Target, an alpha/beta fold hydrolase from Verrucomicrobiae: MPIYALHGNLGAPSDWDRIGLDELVARNLWAESDRNFRTWAIDFCTEIPAGSENVLVGYSMGGRLTLHALIAAPDLWKRAVIVSAHPGLECPEDRLARRSSDQVWAKHARELPWEEFLQKWNAQGVLAGQEPSAAQRELESRRESVARAFENWSLGAQEDLRERLARISTPVTWVTGERDAKFSALAAEMAALMPNGEHVVLPDCGHRVLFEKPEALARLLGS

Starting minibinder, 63 residues: SLILSDEELDALLRSMTVEEEDAFAAAYVAYRREFGDDDDFDALVDSFKEYGLDPEFLYPIFA

The predicted pose of the binder on its target:
Amino acid sequence: MPIYALHGNLGAPSDWDRIGLDELVARNLWAESDRNFRTWAIDFCTEIPAGSENVLVGYSMGGRLTLHALIAAPDLWKRAVIVSAHPGLECPEDRLARRSSDQVWAKHARELPWEEFLQKWNAQGVLAGQEPSAAQRELESRRESVARAFENWSLGAQEDLRERLARISTPVTWVTGERDAKFSALAAEMAALMPNGEHVVLPDCGHRVLFEKPEALARLLGS
Amino acid sequence: SLILSDEELDALLRSMTVEEEDAFAAAYVAYRREFGDDDDFDALVDSFKEYGLDPEFLYPIFA
């Protein structure tokens, strides 16, 4: 049973190597960021091979793409796992502000020296000022694709998906870290709203669940 | 051809209500996964009916 896995922003397919499951099929989203949420979701779902039960998992930005793939083809997926991902900003003014700030990030991705861009990105609170990884440095060769992802897959370019998701019967598990109060509240709301929704809170874990608790995530995907 | 380009698909989806958009996406995906590049208009009509869309939607799109 294949598990399609979608990485986060400034991430890589190899981020999923820490899960250690043979059935995991990690997508390279940087090959696909010239599409908006809806056209990406339709193209992605049409490419899924016939004749298998499919699981979908997405982390952060990849989790938001996962939500769009669920909406595009709810019957395609046996179940989905949403890791630290936002269902959409309710307020249009907040969406506009976020789109504007993500356009600035797109400009930085195109124009800044790559090391400087990565240090600005990693200085954000949830990333705790971590040093740029080898995988992040390798993304310099795809910097236009990174910039397009900031534009096309901005949380400000995403609609509020709550009403659409409330109509989906596919089993969905929302996973968040205990220390991530904002996303845990969003996940609890979504688990209650969705017909077959579930929320799993991981103890002693922040926003970066994939990196902090890969073994717990592997158990959820393997079950 | 019954295959829409990304530009055609994006323009079409933006012209729909939310309910129409979601039903169209599901019907189109189901058709594309079964038939790939093959044109089978009757199968596309059947997919639209299964997802609750009026097949008369298809004529202006694929004519």

The site centered on a target helix carrying R38, T39, I42, D43, C45 and T46, flanked by loops bearing R35 and N36 at one end and I48 and P49 at the other. Nearby lay A72 and two more arginines, R164 and R167. The binder met this surface with its first two helices. All structures and binding effects here were computed, not measured.

## Step 1: D10L and D22W

With D10L and D22W together, predicted binding fell sharply. The binder's D10 had hydrogen-bonded to target N36, and its D22 had formed salt bridges with R164 and R167. Leucine and tryptophan could replace neither interaction, and no reliable complex emerged. Either edit, or both, may have been responsible.

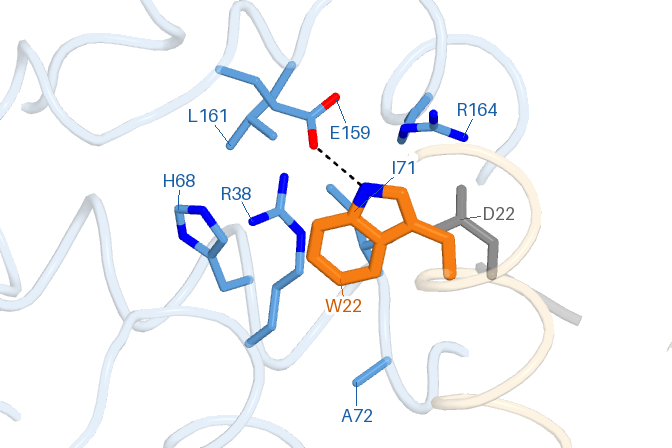
D22W near target R38, A72 and R164, with the old side chain gray, the new one orange and target residues blue. Throughout, dashed lines are the polar contacts of just the one model drawn; only those that persist from model to model count as bonds in the text.

## Step 2: D22E

The D22E variant was predicted to bind more tightly than the parent sequence, and replaced it. Glutamate kept both salt bridges to target R164 and R167, while a backbone hydrogen bond between binder A26 and target A72 disappeared. The extra methylene may have let the acid reach the arginines more comfortably.

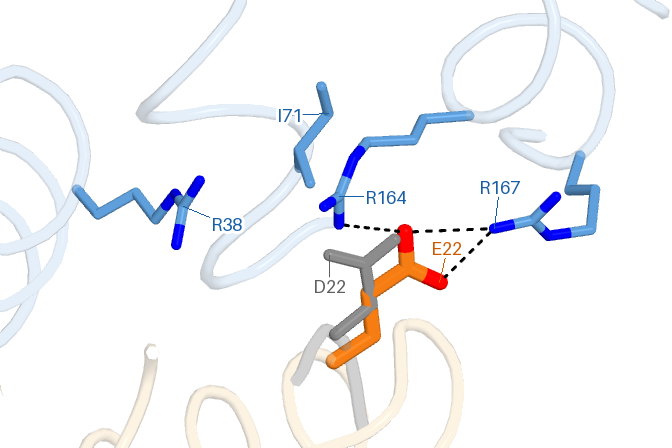
D22E with target R38, I71, R164 and R167.

## Step 3: L9T

Adopting L9T meant a tighter predicted hold on the target, so it was carried forward. Leucine had rested against target T39 and I42; the smaller threonine touched only T39.

The binder also shifted. Its L4 backbone gained a hydrogen bond to R35, while its D6 bonded to the N36 backbone and moved away from the like-charged D43. These gains plausibly outweighed the losses, which included binder L13's contact with I42 and E22's bridge to R164.

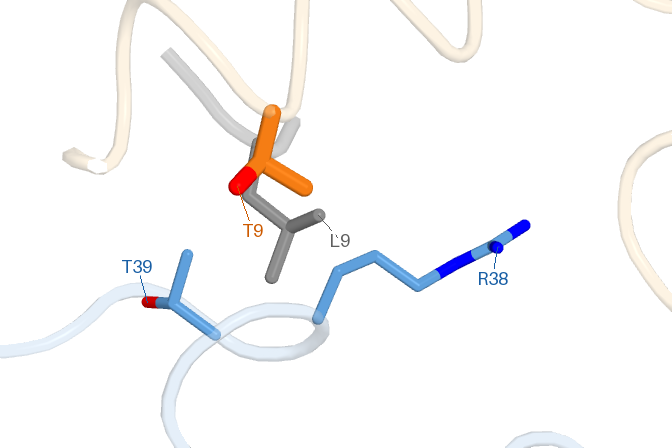
L9T with target R38 and T39, the old binder superimposed on the new pose.

## Step 4: Y28R

For Y28R, the predicted direction was steeply downward. The binder's tyrosine had lain against target I42, and with arginine the binder had no dependable placement. Trading an aromatic ring for a positive charge probably suited neither that hydrophobic side chain nor nearby target R38.

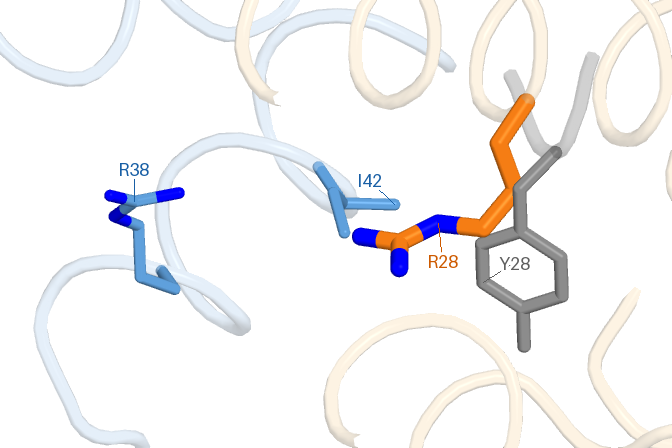
Y28R beside target R38 and I42, with the variant overlaid on the earlier pose.

## Step 5: E21A

The E21A variant was expected to bind far less tightly than the parent sequence. Binder E21 had bridged two target arginines, R38 and R164. Alanine had neither the charge nor the reach for this, and the complex became uncertain, suggesting that the double salt bridge was an anchor.

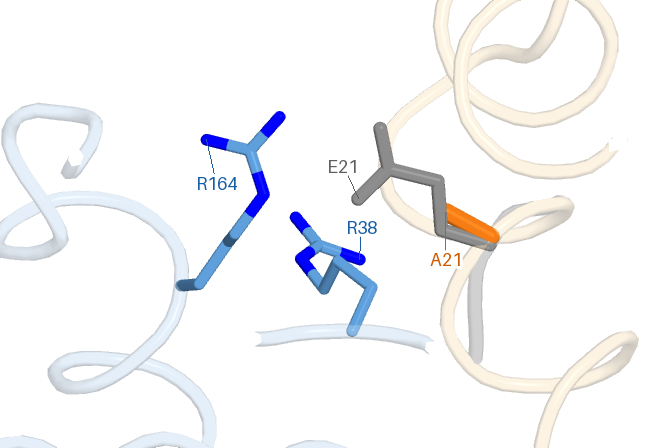
E21A beside target R38 and R164, with the variant overlaid on the earlier pose.

## Step 6: E22D

Taking up E22D would have greatly loosened the predicted grip. The restored aspartate still formed a salt bridge with target R167, but lacked glutamate's packing against it. That small difference hardly explained the size of the drop, although the direction agreed with step 2: the same charge did better on a longer side chain.

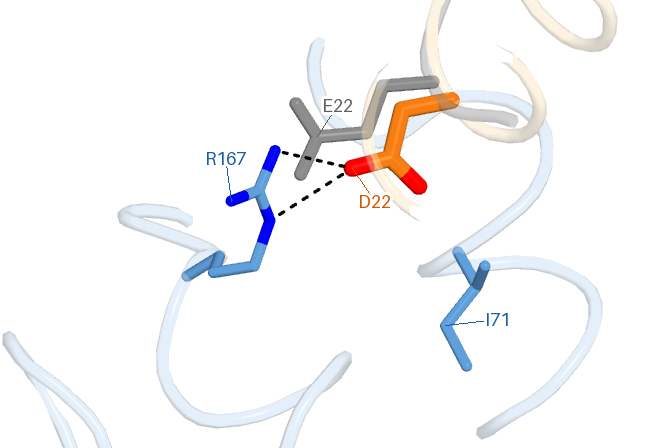
E22D with target I71 and R167.

## Step 7: S5L and A25R

S5L and A25R together sent predicted binding down steeply, leaving no credible pose. Binder S5 had only grazed target R35 and T39, while A25 had nestled against A72. A bulky cation may have fitted poorly there, close to target R38, but the pairing left the cause open.

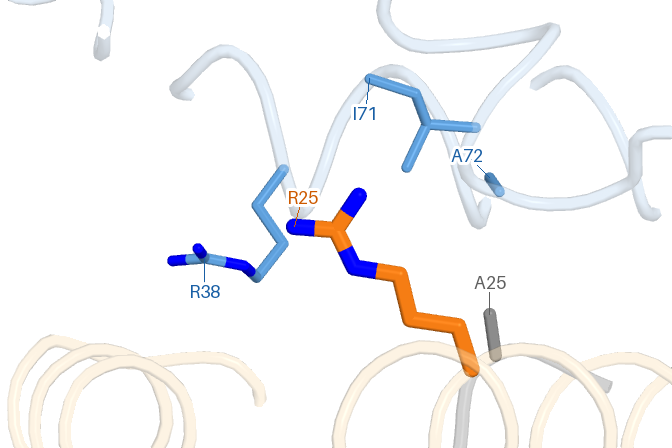
A25R with target R38, I71 and A72.

## Step 8: L4M and L13T

The variant with L4M and L13T bound more tightly in the prediction and became the parent sequence. Methionine preserved the backbone hydrogen bond to target R35, and threonine touched R38 as leucine had. Elsewhere, binder T9 gained contact with R38, and V29 traded T46 for I42. The helices may have settled into a better fit, though neither edit could be credited alone.

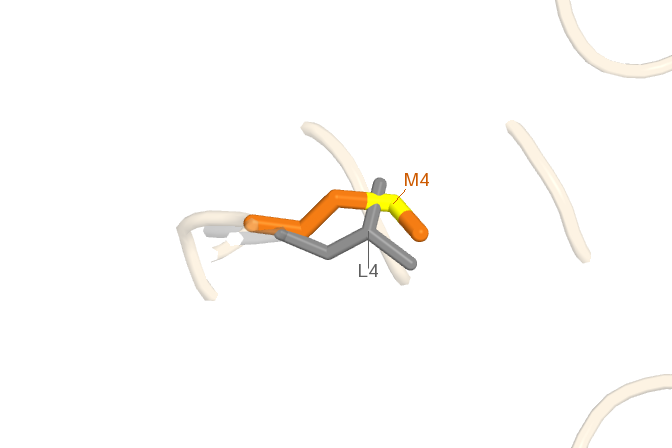
L4M, with no target residue close enough to be drawn.

## Step 9: R32K

Under R32K, the target would have been held much more weakly, by prediction. Binder R32 had formed a salt bridge with target D43 and leaned on T46, despite lying near the positive R35. Lysine kept the charge, yet gave no trustworthy complex. Arginine's longer reach and broad, flat tip may have mattered.

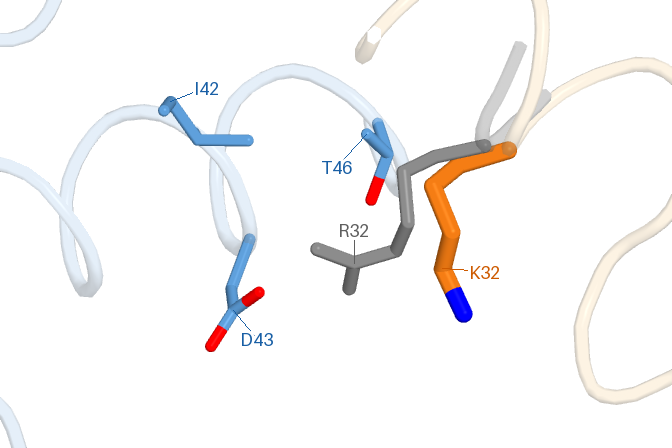
R32K with target I42, D43 and T46.

## Step 10: A25E and Y28I

With A25E and Y28I, predicted binding went down. The binder's new E25 kept alanine's contact with target A72, added I42, and formed salt bridges with R38 and R164. I28 touched I42 as tyrosine had.

However, binder F24 lost its contact with I42, and E21 ended up near the target's acidic E159. Poorer hydrophobic coverage or charge repulsion may have outweighed the new bridges; the two edits could not be separated.

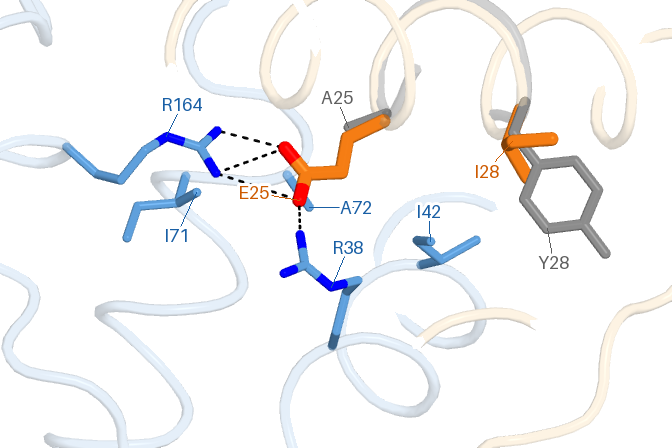
A25E and Y28I with target R38, I42, I71, A72 and R164.

## Step 11: D6Y

The D6Y variant had far lower predicted affinity than the parent sequence. Aspartate had touched target R35 and N36 and hydrogen-bonded to T39 and the N36 backbone. Tyrosine bonded to D34 instead, lying against D34, R35 and T39. The binder shifted, losing M4's backbone bond to R35 and T9's contact with R38. The ring apparently disrupted a compact polar network.

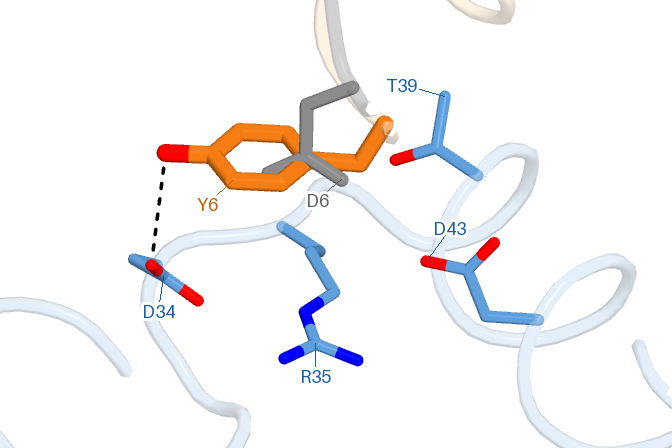
D6Y with target D34, R35, T39 and D43, the old binder superimposed on the new pose.

## Step 12: R33P

Adopting R33P would have weakened the modelled hold greatly. Binder R33 had hydrogen-bonded to the backbone of target C45 and I48 while resting on T46. Proline could donate no such bonds and may also have distorted the binder's second helix. No convincing pose remained.

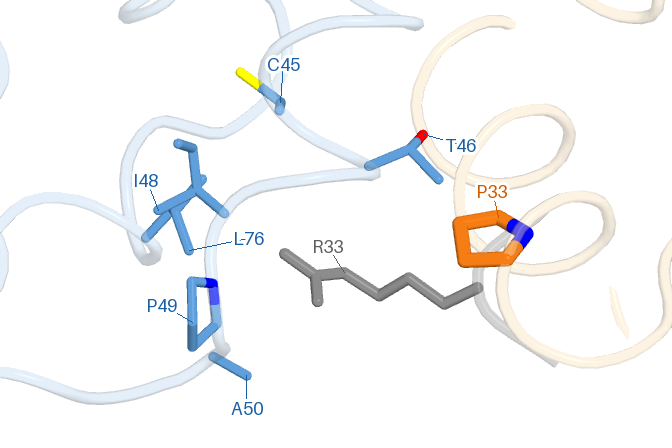
R33P near target C45, T46 and I48, with the variant overlaid on the earlier pose.

## Step 13: R33Y

For R33Y, the predicted direction was downward. Tyrosine retained hydrogen bonds to the backbone of target C45 and I48, kept the T46 contact and added A50, so the contacts gave no clear reason for the decline. Arginine may simply have been the better donor to those carbonyls. Tyrosine still cost less than proline had.

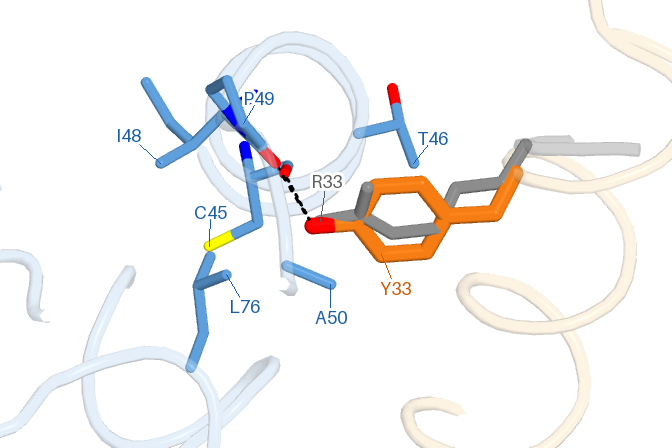
R33Y with target C45, T46, I48 and A50.

## Step 14: S5T and V29I

The variant with S5T and V29I was computed to bind more tightly than the parent sequence, and both edits were kept. Threonine, like serine, merely brushed target R35 and T39. Isoleucine retained valine's contact with I42 and also reached A72. Fuller hydrophobic packing was a plausible explanation, but V29I was never tried alone.

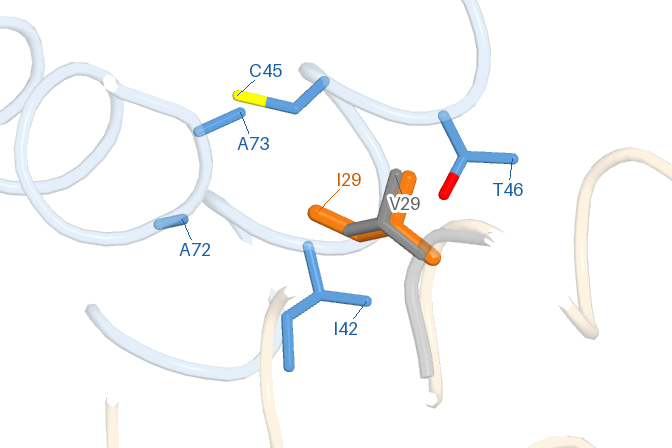
V29I with target I42, C45, T46, A72 and A73.

## Step 15: D6F

Bringing in D6F would have left the target far more loosely held, according to the prediction. Phenylalanine lay against target R35, T39 and D43 but could not make aspartate's hydrogen bonds to N36 and T39. As with tyrosine, binder M4 lost its bond to R35 and T9 its contact with R38. Both rings seemed to unseat this end of the binder.

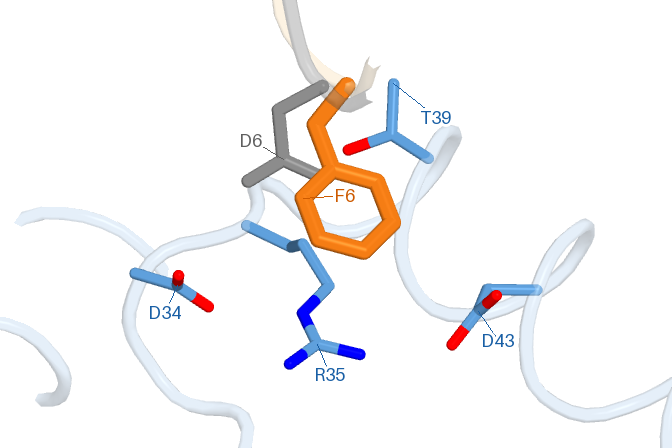
D6F with target D34, R35, T39 and D43, the old binder superimposed on the new pose.

## What this target wants

The best design came from step 14, carrying L4M, S5T, L9T, L13T, D22E and V29I. Its interface was modelled with confidence, and it was predicted to bind far better than the start.

Final sequence: SLIMTDEETDALTRSMTVEEEEAFAAAYIAYRREFGDDDDFDALVDSFKEYGLDPEFLYPIFA

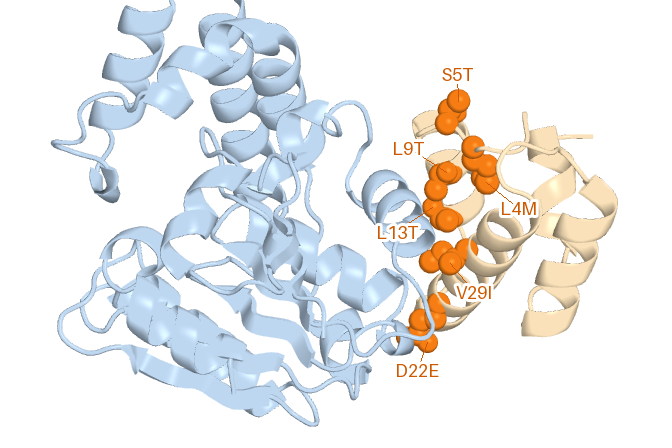
The final complex, with the target pale blue, the binder pale orange and side chains that differ from the start as orange spheres.

The predictions favored acids facing the target's arginines: binder E21 between R38 and R164, and glutamate over aspartate at 22, joining E19 at R167. In the middle, they favored hydrophobic coverage of target I42 and A72 by binder F24, A25, Y28 and I29. At the end of that helix, they preferred arginine at both 32, against target D43, and 33, against the backbone of C45 and I48.

Along the binder's first helix, the predictions favored compact polar side chains: D6 and D10 bonding to target N36, and threonine at 9. Aromatic rings at 6, alanine at 21, arginine at 28, lysine at 32 and proline or tyrosine at 33 were the choices to avoid. Matching a charge or adding contacts was not enough; side-chain length and shape also appeared to matter.